A lysine projects from a helix of tRNA(Ile2) 2-agmatinylcytidine synthetase TiaS, a euryarchaeal enzyme and our target. Our starting binder, a helical protein of 80 residues, is modelled with a salt bridge to it. Every structure and every gain or loss of binding here comes from computation, and no experiment has checked them.

Target sequence: MTIYIALDDTDMPESPGTGRLARELFNLLEKRYPAFAITRHQLYVHPDIPYTSHNSAAVIHLHSFNDADKDRLFEEIASFVKSHAAPGSDPGICMAEHDLVIPSIILFGKEAKSTVLTMEQANTLAFHTATRLIGLDGTRGGIIGALAAVGLAASGSDGRYIQFGNIRSLHGQAEIHELKEAGIISVFSTDGRSVHAGNVHFRKFPQPMRINHNPVLFVSEDRGSWNLERRD

Starting binder: DKFLDLADKAMKKIKKLVDENSKDEEKLYKDFEKFLKELEKEFKANGGTEEEFKFFSRGLKQLFKDEIEVFKFQKAMKAQ

Predicted starting complex, target first:
Amino acid sequence: MTIYIALDDTDMPESPGTGRLARELFNLLEKRYPAFAITRHQLYVHPDIPYTSHNSAAVIHLHSFNDADKDRLFEEIASFVKSHAAPGSDPGICMAEHDLVIPSIILFGKEAKSTVLTMEQANTLAFHTATRLIGLDGTRGGIIGALAAVGLAASGSDGRYIQFGNIRSLHGQAEIHELKEAGIISVFSTDGRSVHAGNVHFRKFPQPMRINHNPVLFVSEDRGSWNLERRD
Amino acid sequence: DKFLDLADKAMKKIKKLVDENSKDEEKLYKDFEKFLKELEKEFKANGGTEEEFKFFSRGLKQLFKDEIEVFKFQKAMKAQ
């Protein structure tokens, strides 16, 4: 059973993104907790609403562990984010167990990809559930994205992995078998056929899509090799 | 909250529609649109506004598209 820890609105335009902060937190948590993945989830960007211009949230995924430590963990995460979020940001965090993420939270996440939701909606929904949700600074608007990202992560079919298995040890290119050894479960061509052999080119490291809770790559053929398809 | 049960019912119905009609996409989309019309009536009968349903249905449309993609992924995995 998976535990989700979501972060949103920890950055300013001139500062490192929420994804980088999530990786720093992951590295600390990994020492004491069974953290195994990070996903990034794109939220709604409205051209006329400036605070939506960099609207993505990050989710750290953990295997289940002793319930007695969960409140302590949430307090540790809140302290870390409050002290490391960019000055002037509106950071929010959310922590939830997969089995307790009710359909309304999943739907809230799906809605957040196409509209601007409110803090009142987020707080009301968290109040009716066993969902830990807190705004840490500023207007606390990051609670909207944090709750939405938990819903999106729990749906199993949104976002991209920025941490999973050994994907970050691959640089610039890899053979299909190396991608699968790193933890990618399937590689498909853009026409939907399975790709079982060949070399895949990408910038930095591969960022697979999350489909049905699994890391999956899509590739296009280029002169006898493959290129990783652009995402979002 | 009056919409918690509707969200649960809607997600279950969407999964069922995709599972039953996966071979006929035209019928699948037609049945989904019919479901949304029926759901709107129930939503309003429970005190929901037209504007509230607009946001609710956007979420359901995204979920429906994602469930179709999950079905195709699962079918492709079985063929491996």

That lysine is target K110, paired with binder D66. The binder's first helix lies against target P103, while its third runs past target L107 and K110 toward F188 on a strand. All mutations are in the binder, and each variant is compared with the parent sequence, the best design so far.

## Variant 1

Q: Is binding better after D8E+M11L+F55V, or not?

A: Much better, the prediction says, and this becomes the parent sequence. In helix 1, E8 keeps the contact with target P103, and L11 those with P103 and I106. In helix 3, the smaller V55 adds target E111 to its contact with T115. Binder R58 gains a hydrogen bond to target T115, and binder E69 settles against target I211. The helices may be seated better, though no single mutation can take the credit.

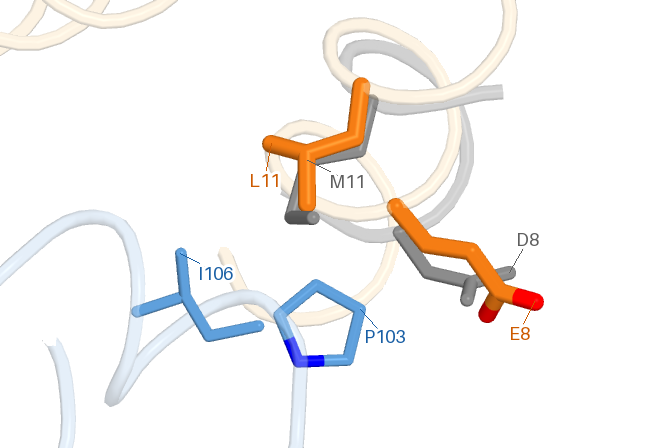
M11L and D8E beside target P103 and I106, with old side chains gray, new ones orange and target residues blue. Dashes in these pictures mark polar contacts in a single prediction; some don't hold up in repeat predictions, and the text doesn't count them.

## Variant 2

Q: Imagine the parent sequence with only F3H+A7P+F56L changed. How would its affinity compare?

A: Predicted affinity is far lower, with no reliable placement on the target. In the parent, F3 grazes target S104, A7 rests on P103 and S104, and F56 on L107. Proline lacks the backbone NH that a helix needs, making A7P a plausible culprit.

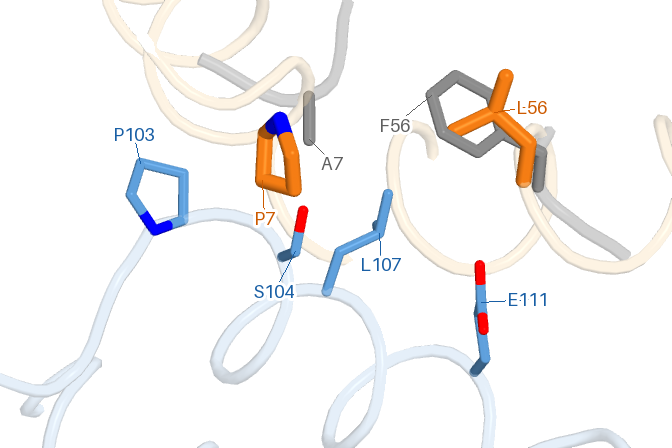
A7P and F56L, overlaid on the parent's pose, near target P103, S104, L107 and E111.

## Variant 3

Q: Does L4H+A7D+E69H hurt binding?

A: Yes, badly, in the prediction, and the binder's position becomes uncertain. L4 only skims target I102, S104 and L125, but A7D puts a charge where a methyl group meets target P103. E69H also removes the acid paired with target R231. Either could be costly.

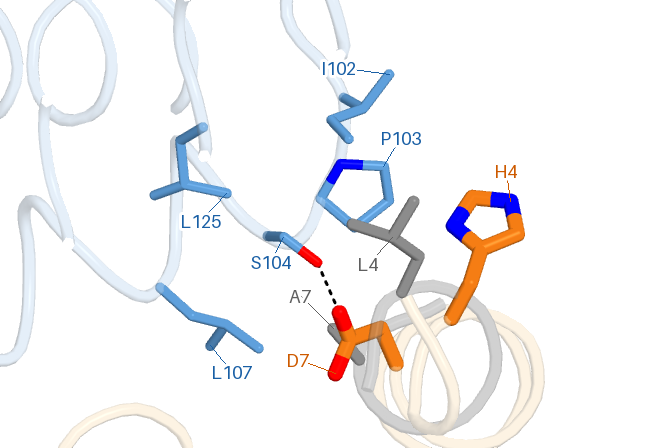
A7D and L4H near target I102, P103, S104, L107 and L125.

## Variant 4

Q: Is the E8L+L60G+L63V variant a weaker or stronger partner?

A: Far weaker, it appears from the model, which cannot dock it convincingly. In the parent, E8 touches target P103, L60 covers L107 and L63 leans on K110. Glycine at 60 removes a hydrophobic side chain and may loosen helix 3 as well.

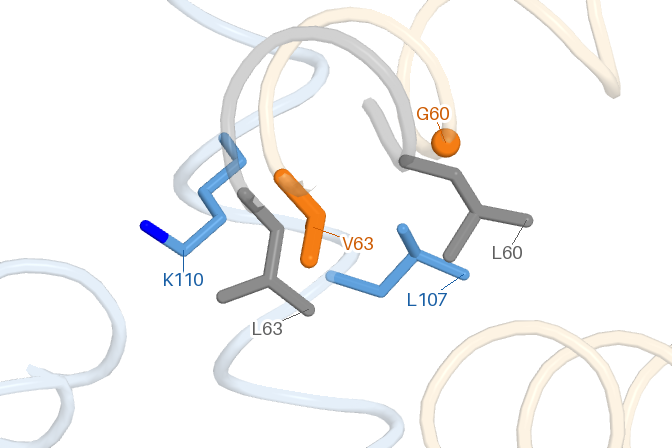
L63V and L60G beside target L107 and K110.

## Variant 5

Q: True or false: L4R+A7G+L63F makes a weaker binder.

A: True, it is predicted to be much weaker, with no dependable pose. Arginine brings a long charged chain near target I102, glycine gives up the methyl against P103, and phenylalanine adds bulk beside K110. We cannot separate their effects.

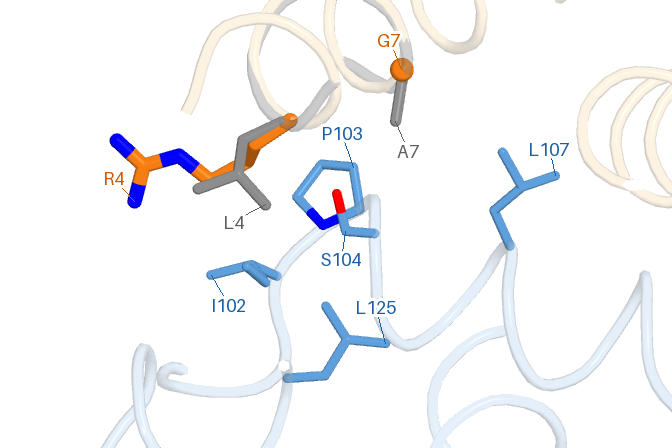
L4R and A7G, overlaid on the parent's pose, near target I102, P103, S104 and L107.

## Variant 6

Q: Would L4V+A7W+F73I be a stronger or a weaker candidate?

A: Much weaker, the computation suggests, and no clear complex emerges. Besides shortening residue 4, it puts tryptophan in alanine's place against target P103, where room may be scarce. It also removes the ring of F73, which nestles among target F188, I211, N212, N214 and V216.

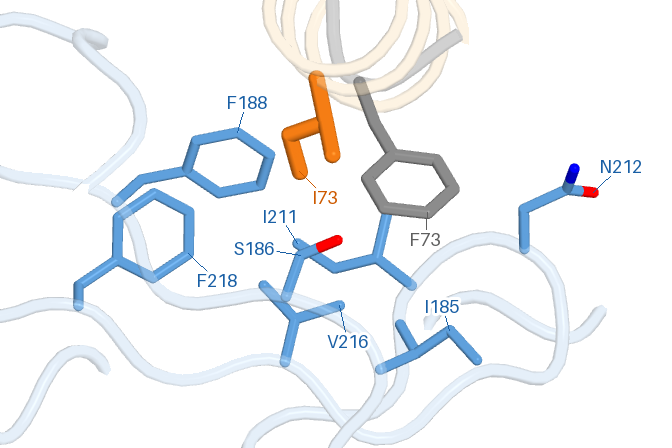
F73I, overlaid on the parent's pose, among target F188, I211, N212 and V216.

## Variant 7

Q: Is binding better after E8N+L60E, or not?

A: It is predicted to be far worse, and the binder sits differently. N8 loses steady contact with the target, while E60 brushes target P103 instead of covering L107. A carboxylate is a poor partner for leucine, which may explain the shift.

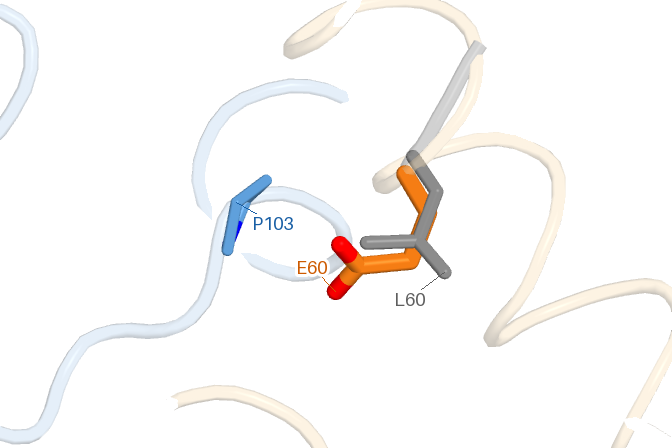
L60E near target P103, with the parent laid onto the variant's pose.

## Variant 8

Q: Suppose only E69P+F73L is changed. How would affinity compare?

A: Computed affinity falls sharply, leaving the pose unresolved. The parent's E69 lies on target I211 and pairs with R231; proline gives up that charge and probably distorts helix 3. Leucine at 73 stays hydrophobic but offers no flat ring to target F188.

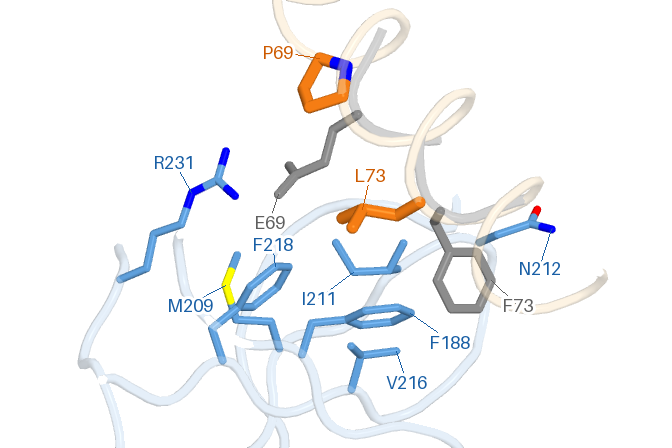
F73L and E69P near target F188, I211, V216 and R231.

## Variant 9

Q: Does V55F+F73V+Q74L hurt binding?

A: Yes, severely, by prediction, and no trustworthy arrangement is found. The bulky ring returns beside target T115, and Q74, which only brushes target N212, turns nonpolar. Valine at 73 is probably too short to span the patch from target F188 to V216.

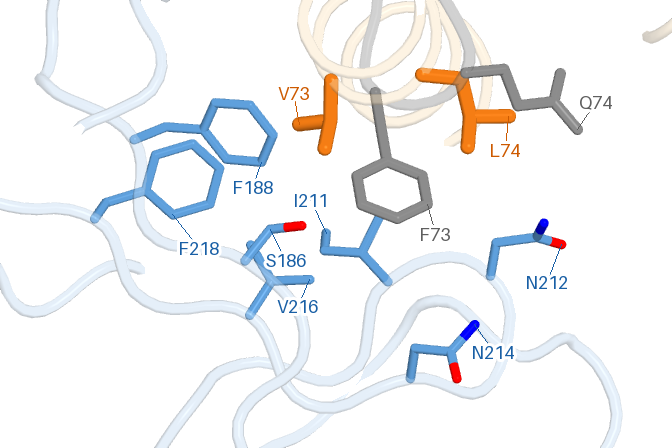
F73V and Q74L near target F188, I211, N212 and V216.

## Variant 10

Q: Is the D1L+F3M variant a weaker or stronger partner?

A: Considerably weaker, as modelled. At the binder's tip, L1 now rests on target H128, which D1 hardly reached, and M3 grazes S104 as F3 did. Far away, binder E69 loses its packing on target I211. These contacts do not readily explain so large a drop.

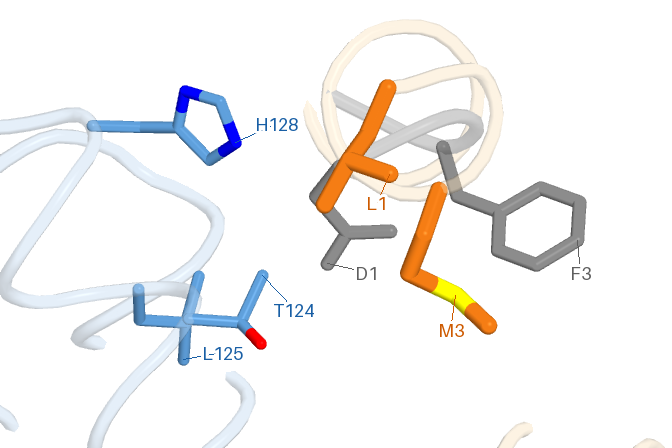
D1L and F3M near target T124, L125 and H128.

## Variant 11

Q: True or false: R58K+L63V makes a weaker binder.

A: False, predicted binding is stronger, and this is the new parent sequence. V63 still packs against target K110, while K58 trades arginine's hydrogen bond to T115 for light contact with S114 and T115. The gain has no obvious source in these contacts. L63V also appeared in variant 4, so that loss more likely came from E8L or L60G.

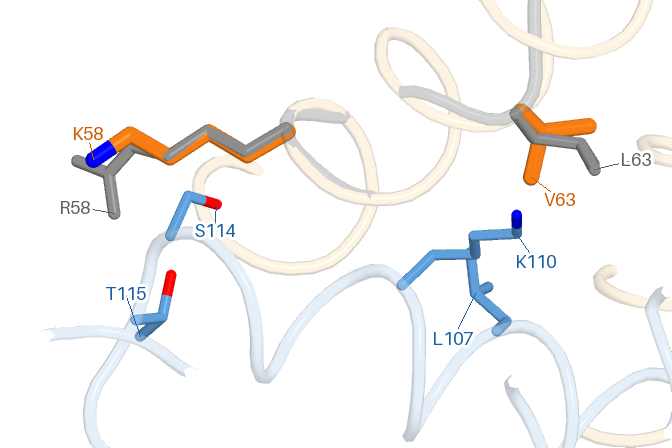
L63V and R58K beside target L107, K110, S114 and T115.

## Variant 12

Q: Would F73Y+A76E be a stronger or a weaker candidate?

A: Far weaker, it seems, as the model finds no convincing fit. Both parent residues lie against target F188. Adding a hydroxyl at 73 and a charge at 76 may force polar groups onto a surface that suits hydrocarbon.

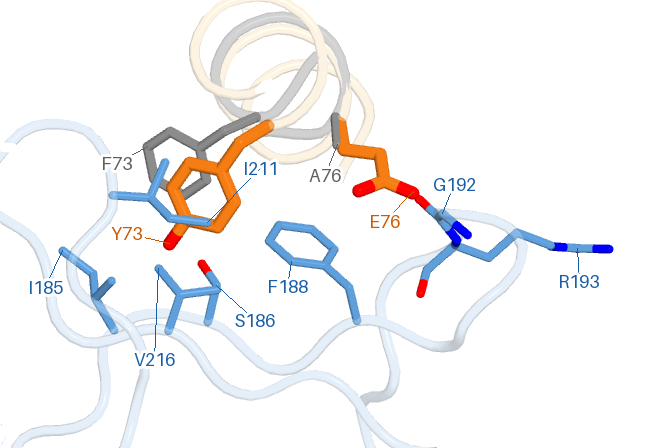
F73Y and A76E, overlaid on the parent's pose, near target I185, F188, I211 and V216.

## Variant 13

Q: Is binding better after L4M+L11E+F73Y, or not?

A: The prediction is much worse, and the docking is uncertain. L4M is a mild swap, but L11E puts a charge against nonpolar target P103 and I106. Tyrosine again replaces the phenylalanine beside target F188, so either end of the interface could be responsible.

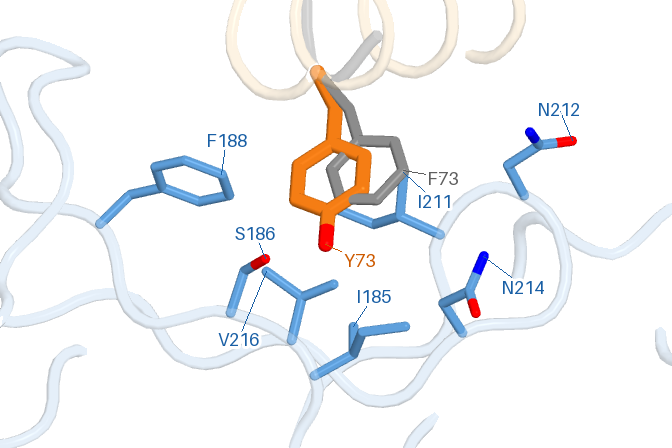
F73Y, overlaid on the parent's pose, among target F188, I211, N212 and V216.

## Variant 14

Q: Picture the parent sequence with just E8D+V55F+Q74E. How would affinity compare?

A: Expected affinity is far lower, although E74 gains a hydrogen bond to target N212. D8 still touches target P103, while F55 keeps T115 but loses E111. Undoing two mutations from variant 1 hints that at least one matters, though Q74E clouds the comparison.

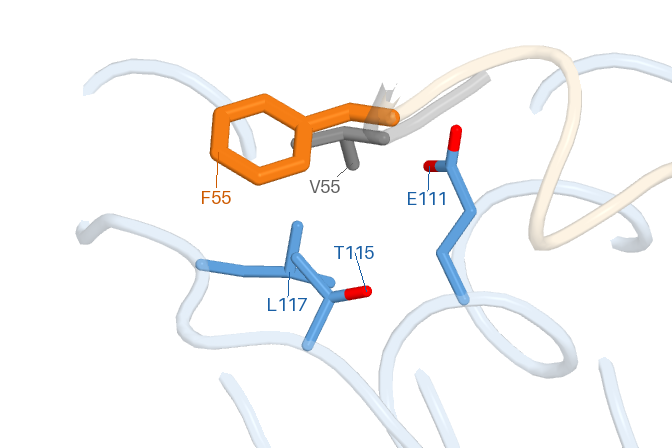
V55F beside target E111, T115 and L117.

## Variant 15

Q: Does F56L+Q74R hurt binding?

A: Yes, predicted binding drops steeply. L56 scarcely reaches target L107, where F56 was packed. R74 hydrogen-bonds to target N212, and binder L4 and L11 gain packing on target I102 and L107 respectively. The contacts leave the cause unclear, and added ones evidently guarantee nothing.

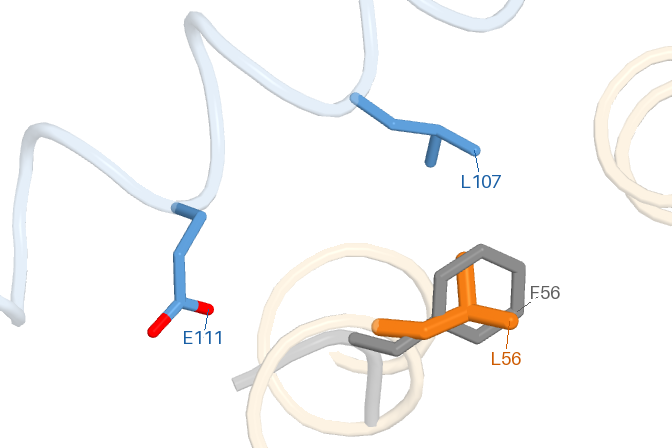
F56L beside target L107 and E111.

## Variant 16

Q: Is the L4N+F56V+F64L variant a weaker or stronger partner?

A: Stronger, it appears from the model, and it becomes the parent sequence. Where L4 only skimmed the surface, N4 packs on target I102 and S104 and hydrogen-bonds to S104, including its backbone. V56 just brushes target L107 and E111, and residue 64 has no steady target contact before or after. Binder K58 settles on target S114, while binder A7 loses target S104.

The asparagine's amide plausibly anchors helix 1, though it is not tested alone. Since this variant also loosens the contact between residue 56 and target L107, that loosening seems insufficient to explain variant 15.

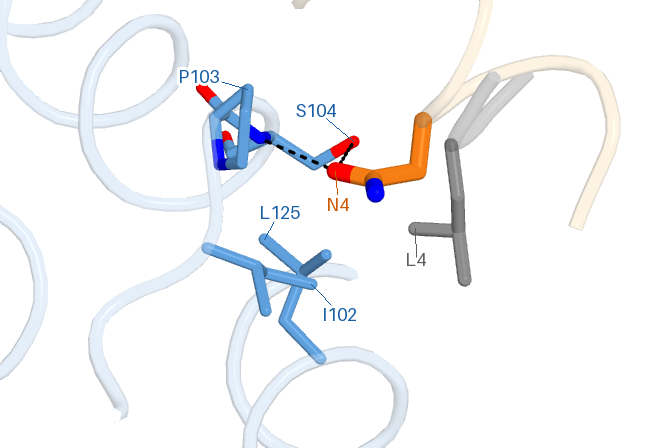
L4N beside target I102, P103, S104 and L125.

## Variant 17

Q: True or false: G59D+E69K+V70A makes a weaker binder.

A: True, much weaker by prediction, with no well-defined pose. G59 lies close to target L107, K110 and E111, where aspartate could crowd the helix or repel E111. E69K reverses a charge near target I211 and F218, and V70A trims the side chain resting on target N212.

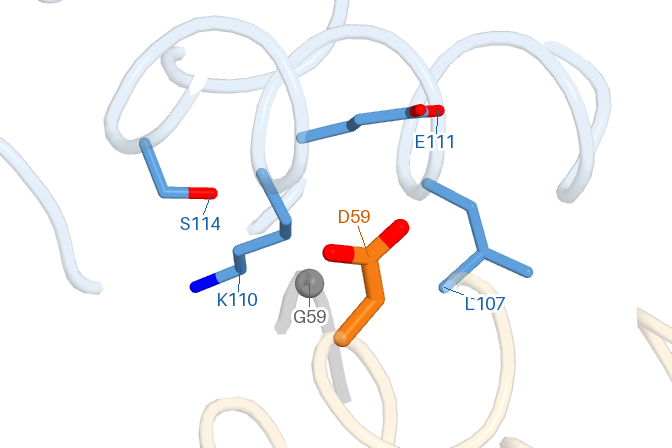
G59D near target L107, K110, E111 and S114.

## What the target wants

The best design is variant 16, predicted to bind far better than the start, with a confidently modelled interface. It carries L4N+D8E+L11 in place of the starting L4, D8 and M11 on helix 1, and F55V+F56V+R58K+L63V+F64L on helix 3.

Final binder: DKFNDLAEKALKKIKKLVDENSKDEEKLYKDFEKFLKELEKEFKANGGTEEEFKVVSKGLKQVLKDEIEVFKFQKAMKAQ

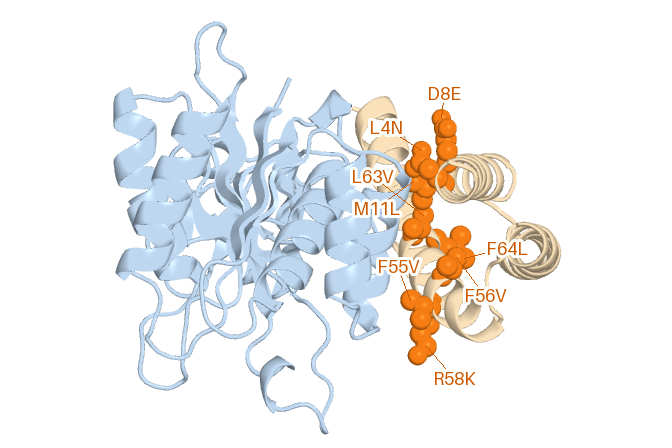
The final complex, with the target pale blue, the binder pale orange and side chains that differ from the start as orange spheres.

Because mutations always came in groups, each preference is an inference. On binder helix 1, the predictions favor asparagine at 4 to hydrogen-bond with target S104, a small alanine at 7 and glutamate at 8 against target P103, and leucine at 11 over target P103 and I106.

Along binder helix 3, they favor compact valines at 55 and 63, beside target T115 and K110 respectively, lysine at 58 against target S114, and hydrophobic L60 on target L107. Binder D66 retains its salt bridge to target K110, though it was never varied.

At the far end, they favor binder F73 in the largely hydrophobic patch of target F188, I211 and V216, flanked by binder V70 and A76. Every variant replacing that phenylalanine fared far worse, whether with isoleucine, leucine, valine or tyrosine.

The predictions argue against proline within these helices, new charges at binder positions 7, 11, 59, 60 and 76, and relying on an extra hydrogen bond from binder position 74 to improve the fit.